Our target was a DNA-binding transcriptional regulator of the GntR family from Actinomycetes, possibly just one domain of it, and our binder was a nanobody.

Here is the target: MSVDSDGPEPIYRQIAAVITGRIADGTYAPNRLVPSEAAVCEEFGVSRRTARSAYQVLAEQGLVVTAPGKGTYVAPRQGSSKGKEH

And here is the starting nanobody: QVQLVETGGGLVQPGGSLRLSCAASGFTFSDNDMGWARQVPGKGLEWVSYIETDGSTDYQDSVKGRFTISRDNAKSTVYLQMNSLKPEDTAVYYCATLQRDESDGEPFLSWGQGTQVTVSS

Here is the predicted structure of the unmutated complex.
Amino acid sequence: MSVDSDGPEPIYRQIAAVITGRIADGTYAPNRLVPSEAAVCEEFGVSRRTARSAYQVLAEQGLVVTAPGKGTYVAPRQGSSKGKEH
Amino acid sequence: QVQLVETGGGLVQPGGSLRLSCAASGFTFSDNDMGWARQVPGKGLEWVSYIETDGSTDYQDSVKGRFTISRDNAKSTVYLQMNSLKPEDTAVYYCATLQRDESDGEPFLSWGQGTQVTVSS
Repeated sequence: MSVDSDGPEPIYRQIAAVITGRIADGTYAPNRLVPSEAAVCEEFGVSRRTARSAYQVLAEQGLVVTAPGKGTYVAPRQGSSKGKEH
Repeated sequence: QVQLVETGGGLVQPGGSLRLSCAASGFTFSDNDMGWARQVPGKGLEWVSYIETDGSTDYQDSVKGRFTISRDNAKSTVYLQMNSLKPEDTAVYYCATLQRDESDGEPFLSWGQGTQVTVSS
């Protein structure tokens, strides 16, 4: 577990940052599944609501999309649908 | 090689209607579920609707009764009929398909570049 419950950042933002890093380093590839909310709860020792809030942050940033009954997926790579290029 | 091209977006007043189209190529259209997602300003990405190969449909609660997804396998095209549009429906709308990677059997998404829908008076 890499989050700090005593730190100044809310737990759900810390979880979102961890998952963002995993997307950036290729642990979760573009267009592929990320862990379920339940799996996030288990890994980070948090409530379902906290896990959902973390994924909501990622969705607002355009990093993931959730389809009910089909899972949450990493958004496609930049230059094919949206996003910025470097 | 998969391509999804959305058309039909535009500016419309609240209460108005739009019909989005998505032309698909590079895969066997009739074998794949199709769907729509949208990028809402300030709220991020959310799934709107999907239609399965057997014709089964599902909708996000906020659009049920107002939006209708349909498909035409002969034209390899999926549609989203949007009625009773509200300002909160303003977003970039993306067509998407869920496929399976033959090398590992895992699902993955393909989607297009999107079409802008703006609902404003």

The site took in the target's helical A59 and E60, strand residues V65, T66, A67, K70 and Y73, and loop residues N31, R32, L33, G62, P68 and P76. It offered positively charged side chains beside a largely nonpolar surface. Numbering runs sequentially along each chain, without an antibody scheme.

Nothing was measured in a lab: every structure and every outcome was computed. A script chose the changes, making each on the best design so far, which I'll call the working design.

We began with D101N and D104N in CDR3. Both aspartates formed salt bridges with the target's R32, and D101 also lay against its side chain. With these changes, the complex was predicted to form about as readily, so the working design stayed. N101 only grazed R32, N104 had no lasting contact, and the nanobody shifted position. Amides cannot form salt bridges, which suggests these were dispensable, or that the shift compensated.

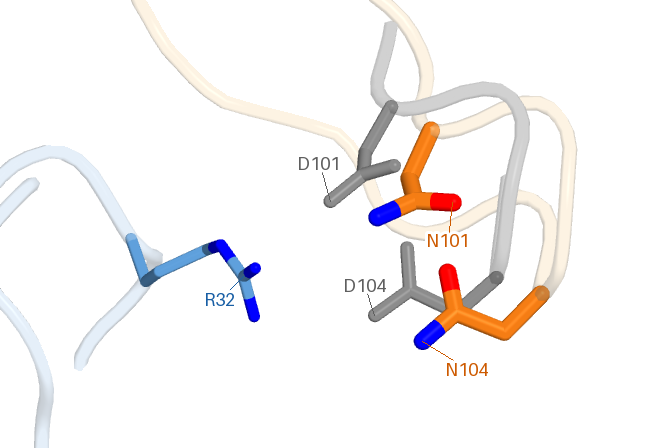
D101N and D104N near the target's R32, with old side chains in gray, new ones in orange and target residues in blue. Only one of the repeated predictions is pictured each time, with dashes for its possible hydrogen bonds; the text goes by what most predictions agree on, which may be fewer bonds.

The next design combined D33E in CDR1 with L98G in CDR3. The binder's D33 had a salt bridge to the target's K70, while L98 rested on K70 and Y73. Against the working design, the pair was predicted to leave the binder essentially unchanged, and it was set aside. The longer E33 kept the salt bridge and lay along the lysine, while G98 lost touch with the target. A gain and a loss may have cancelled, but we can't separate them.

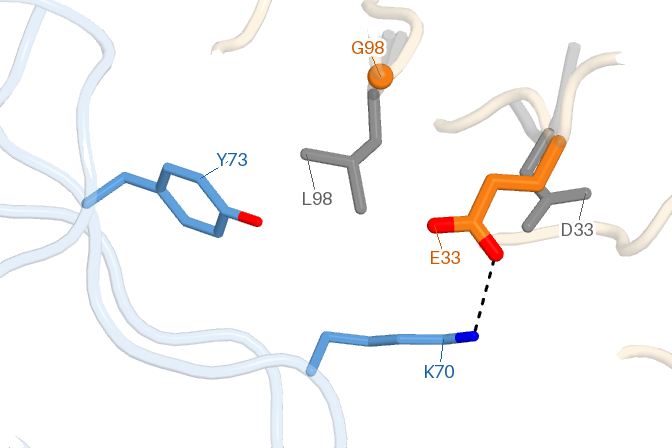
D33E and L98G with the target's K70 and Y73.

Then came Y50F in CDR2 with P107A in CDR3. The tyrosine leaned on the target's K70, and the proline sat against its L33 and Y73. What these changes produced was practically unaltered predicted binding, and neither was kept. F50 still met K70, A107 merely brushed its neighbors, and the pose moved. Apparently the hydroxyl and the proline ring could both be spared.

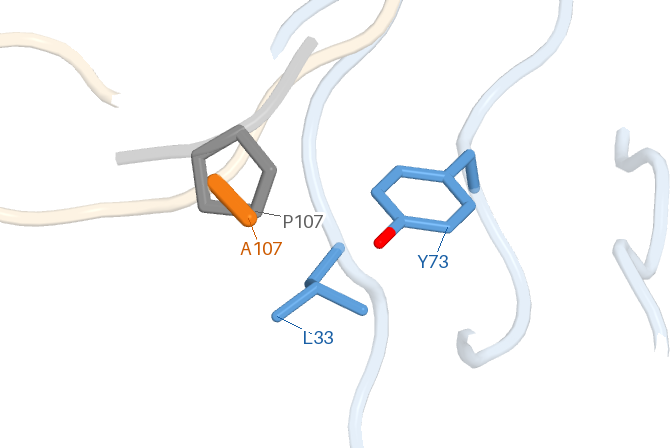
P107A beside the target's L33 and Y73.

Y50N replaced that same ring, the one against the target's K70, with a small amide. Basically, it pushed predicted binding nowhere, and the tyrosine stayed. N50 made no consistent contact, so the ring's contact with the lysine seemed to contribute little on balance.

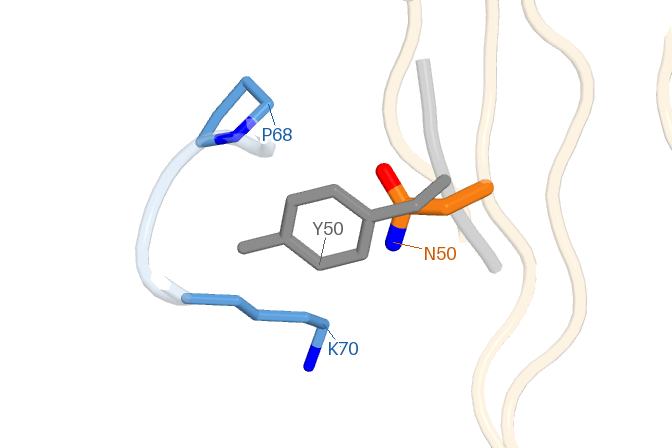
Y50N with the target's P68 and K70.

Next was L109G in CDR3. This leucine made a backbone-to-backbone hydrogen bond with the target's N31 and nestled against Y73. Once the change was made, the modelled interaction was severely undermined, and we kept leucine. The nanobody could no longer be placed with confidence. Glycine removes the hydrophobic side chain and loosens the backbone, and either could have unsettled this attachment point.

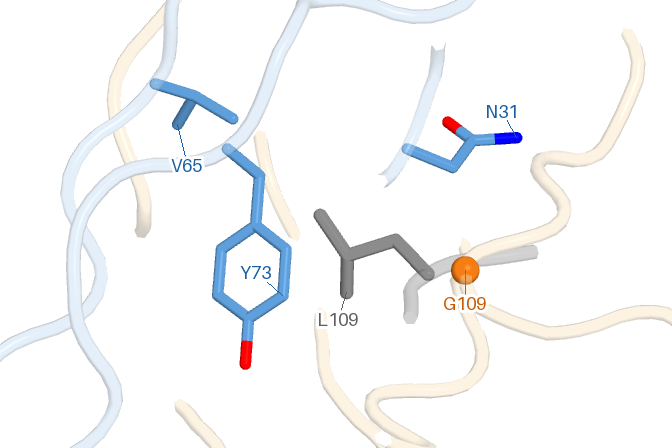
L109G among the target's N31, V65 and Y73.

L109E put a glutamate at that same spot beside the target's N31 and Y73. Here's the takeaway: predicted binding deteriorated sharply, and the change was dropped. Again no reliable pose emerged. Having a side chain was evidently not enough, and burying a charge against an aromatic ring was probably costly.

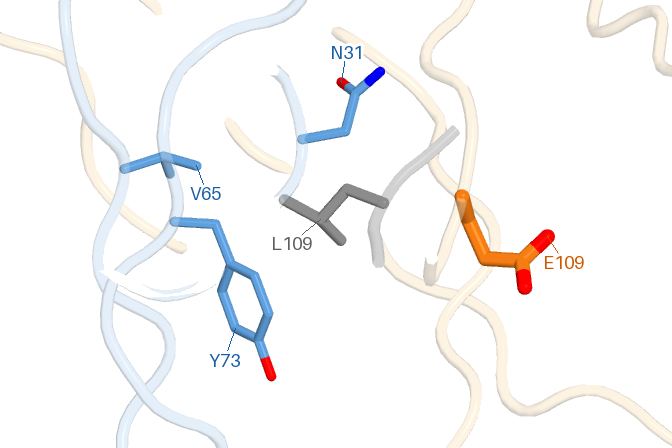
L109E overlaid on the working design's pose, with the target's N31, V65 and Y73.

With P107T, we returned to the proline lying against the target's L33 and Y73. The complex was expected to form about as readily as before, so proline remained. T107 hydrogen-bonded to Y73, and the binder's E106 picked up a salt bridge to the target's R32. These polar contacts may simply have offset the lost nonpolar ones.

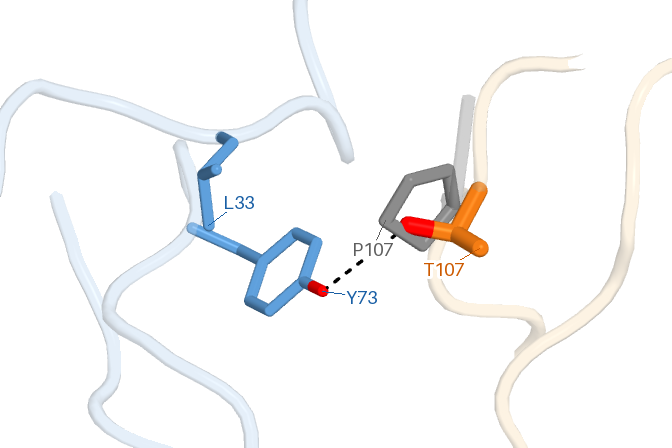
P107T beside the target's L33 and Y73.

D101E lengthened the acid that lay against the target's R32 and paired with its charge. Against the working design, it was predicted to give an equivalent binder, and it wasn't adopted. E101 preserved both interactions, while the binder's D104 lost its own bridge to R32. The flexible arginine could presumably accommodate either length.

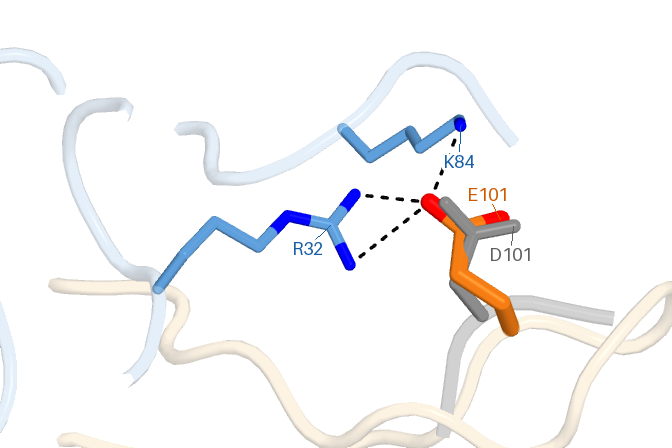
D101E with the target's R32 and K84.

The next design paired D58Y in CDR2 with F108Y in CDR3. D58 had no regular partner on the target, while F108 touched N31 and R32. What the pair produced was tighter predicted binding, and this became the working design.

Y108 stayed against R32 but left N31, and Y58 made no dependable contact. Elsewhere, the binder's Y50 gained a hydrogen bond to the backbone of the target's P68, and its E52 settled against K70 as L98 came away. Framework L45 traded the target's A59 and G62 for P76. Similar rearrangements had appeared without any benefit, so the contacts don't explain the gain, and neither change can take the credit alone.

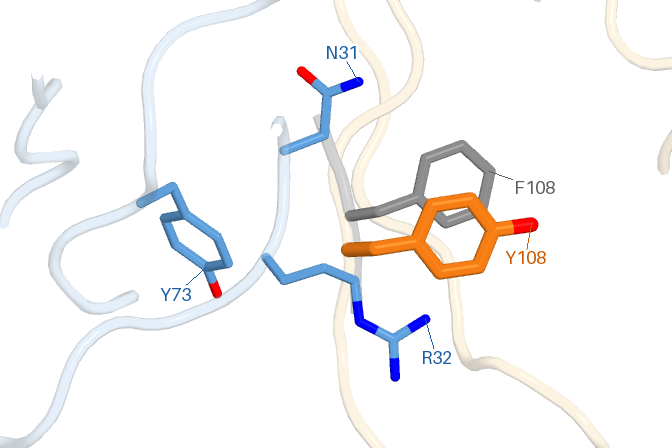
F108Y with the target's N31, R32 and Y73.

On that new background came Y50W and E106L. Y50 now touched the target's K70 and bonded to the P68 backbone, while E106, in CDR3, only skimmed R32 and L33. Basically, the pair left predicted binding where it was, and we moved on without it. W50 spread over A67 and K70 but lost the hydrogen bond, and L106 hardly reached R32. The extra hydrophobic bulk seemed to bring no net benefit.

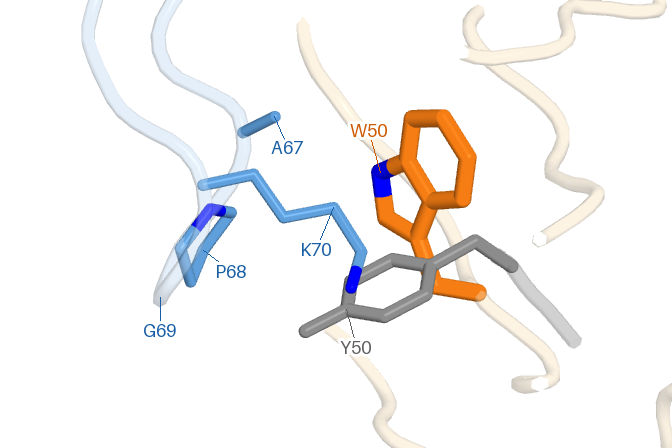
Y50W with the target's A67, P68, G69 and K70.

D104T replaced an aspartate that was salt-bridged to the target's R32. Once it was made, the predicted interaction was strengthened, and threonine joined the working design. T104 made only glancing contact with the arginine, while the binder's Y58 came to rest on the target's P68. With D101 already pairing with R32, another acid may have been redundant. But asparagine here, together with D101N, had brought no gain, so the benefit might depend on keeping D101 or on how threonine shaped the loop.

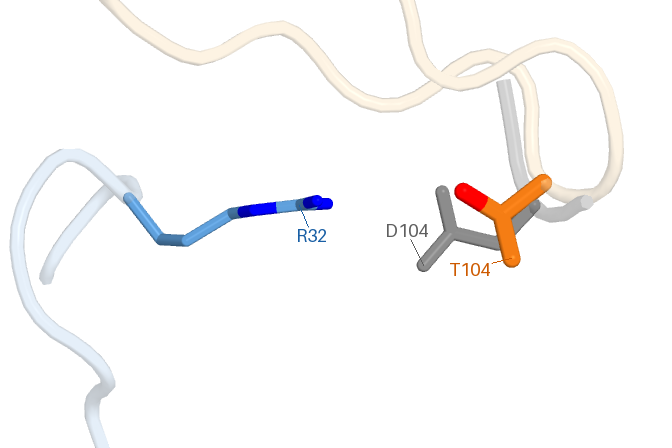
D104T near the target's R32.

D101E then came up again, with D101 still bridging to the target's R32 but now without D104 nearby. The takeaway was that predicted binding held steady, so aspartate stayed. Glutamate made the same salt bridge, suggesting once more that the acid's length mattered little.

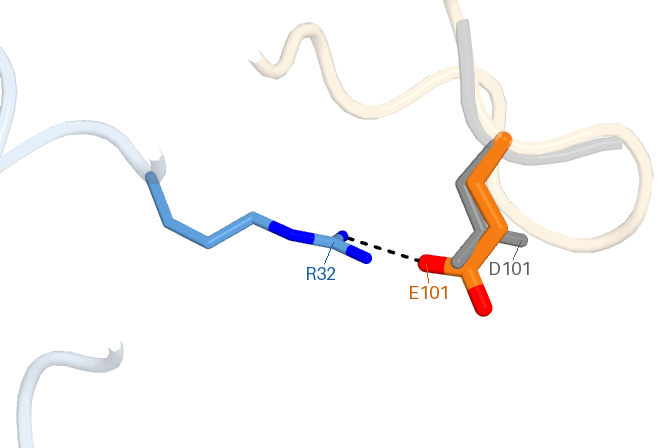
D101E with the target's R32.

Next, D33Y and P107F arrived together. The binder's D33 paired with the charge of the target's K70, and P107 lay against L33 and Y73. With both changes, the complex was predicted to form less readily, and they were discarded. Y33 touched K70 but could not form a salt bridge, and F107 made only faint contacts. The lost charge pair, a ring too large for its space, or both could have been responsible.

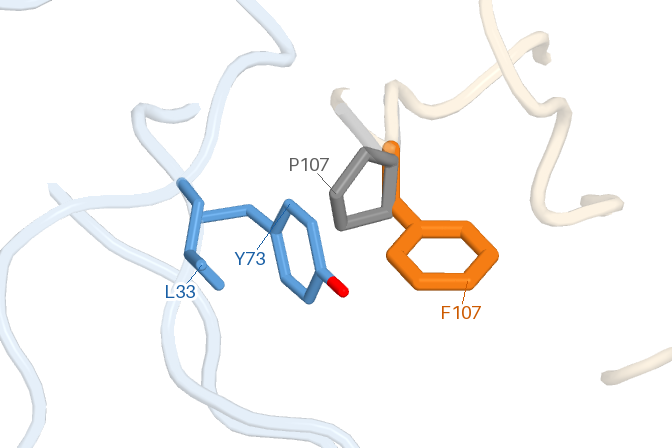
P107F beside the target's L33 and Y73.

Y50K exchanged the tyrosine touching the target's K70 and P68 backbone for a lysine. Against the working design, it was predicted to make a far poorer binder, and it wasn't kept. K50 still hydrogen-bonded to P68, but it left K70, and the binder's E52 lost its salt bridge to K70 too. Since uncharged replacements had been tolerated, the likely culprit was a positive charge that repelled K70 and competed for E52.

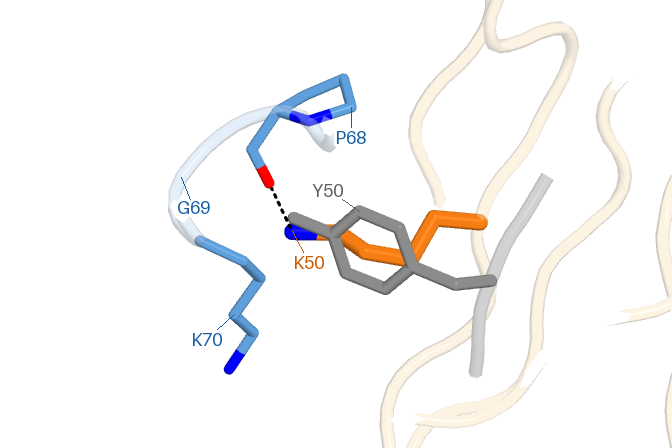
Y50K with the target's P68, G69 and K70.

L109D brought a short acid to the leucine that bonded to the target's N31 backbone and rested on Y73. What it produced was much weaker predicted binding, so leucine stayed. No trustworthy pose was found. As with glutamate, a carboxylate probably suited this hydrophobic spot poorly.

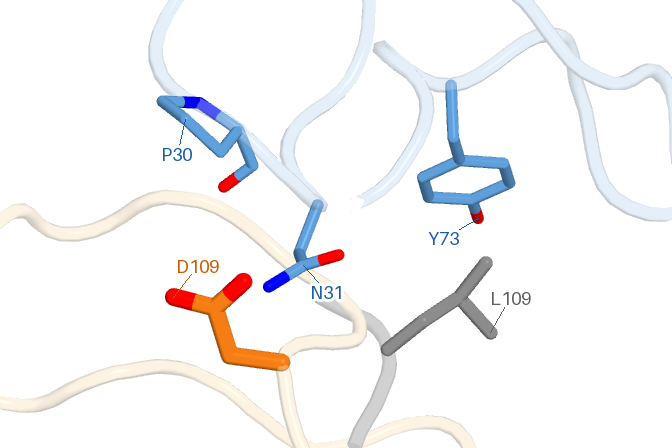
L109D overlaid on the working design's pose, with the target's P30, N31 and Y73.

P107K swapped the compact proline against the target's L33 and Y73 for a long, charged side chain. Basically, it pushed predicted binding downward, and it was left behind. K107 kept L33 but lost Y73. Alanine and threonine had been tolerated, so lysine may have been too long, or unwelcome so near the target's positive charges.

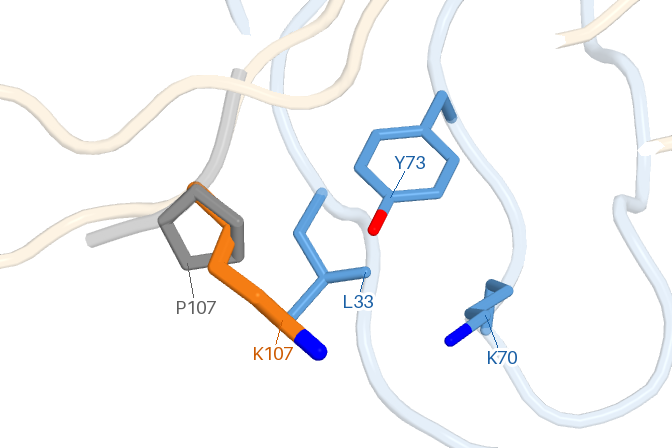
P107K with the target's L33, K70 and Y73.

L109Q offered a neutral amide in place of the leucine at the target's N31 and Y73. Once it was made, the predicted interaction was badly undermined, and the working design stood. Yet Q109 kept both the backbone hydrogen bond and the contact with Y73, so the contacts alone don't explain the drop. Taken with glycine and the acids, it suggested that the hydrophobic side chain itself was what mattered.

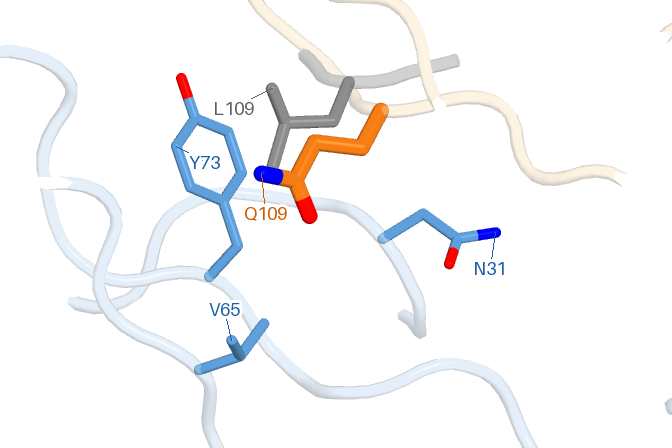
L109Q among the target's N31, V65 and Y73.

Y50H put a smaller ring in place of the tyrosine that leaned on the target's K70 and bonded to the P68 backbone. Here's the takeaway: predicted binding improved, and histidine entered the working design. H50 gave up the hydrogen bond but stayed against K70, and the binder's L98 regained contact with that lysine. A compact, mostly uncharged ring may have fitted better than larger rings while keeping a contact that asparagine lacked. That is tentative, since L98 also returned in designs that brought no gain.

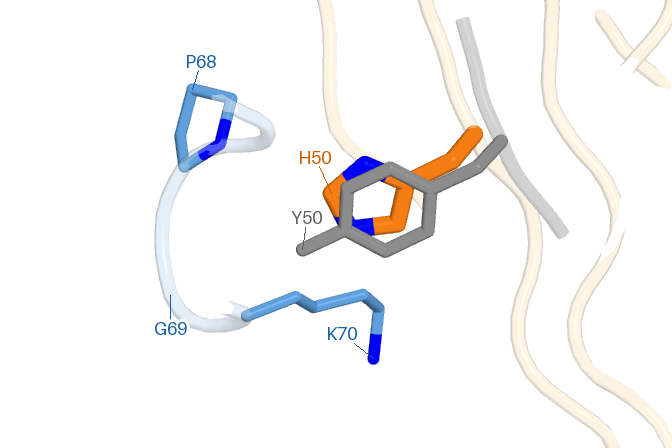
Y50H with the target's P68, G69 and K70.

That left the overall best design, carrying Y50H, D58Y, D104T and F108Y. It was predicted to bind far better than the starting nanobody, although its modelled interface was only moderately confident.

Here is its sequence: QVQLVETGGGLVQPGGSLRLSCAASGFTFSDNDMGWARQVPGKGLEWVSHIETDGSTYYQDSVKGRFTISRDNAKSTVYLQMNSLKPEDTAVYYCATLQRDESTGEPYLSWGQGTQVTVSS

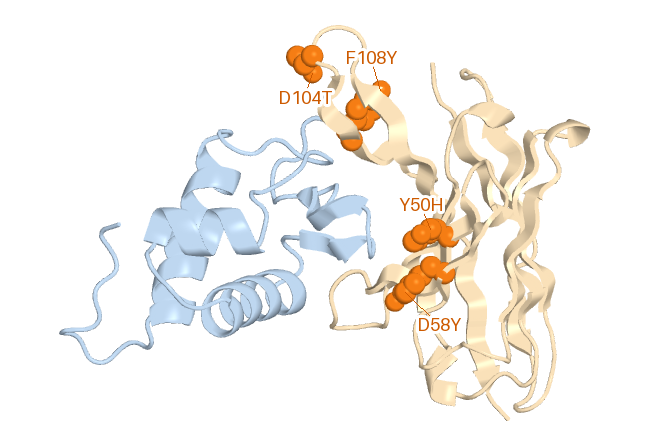
The whole final complex, with the target in pale blue, the binder in pale orange and side chains that differ from the start as orange spheres.

So what does this target want? Most clearly, the predictions favor leucine at binder position 109, with its side chain against the target's Y73 and its backbone bonded to N31. Around it, they favor a compact residue at 107 beside the target's L33 and Y73. The binder's framework L45, W47 and W111 covered the target's V65, A67, P68 and P76, though those framework positions were never varied.

Around the target's K70, the favored arrangement has acids at binder positions 33 and 52, with histidine at 50 and leucine at 98, although 52 went untested and 33 and 98 changed only in pairs. At the target's R32, it has an acid of either length at 101 and threonine at 104. Tyrosines at 58 and 108, beside the target's P68 and R32 respectively, are supported only as a pair.

The predictions argue against glycine or polar residues at 109, lysine at 50 or 107, and the combination of aromatics at 33 and 107. They also caution against assuming that every salt bridge or hydrogen bond helps: D104T and Y50H each gave one up, and each improved predicted binding.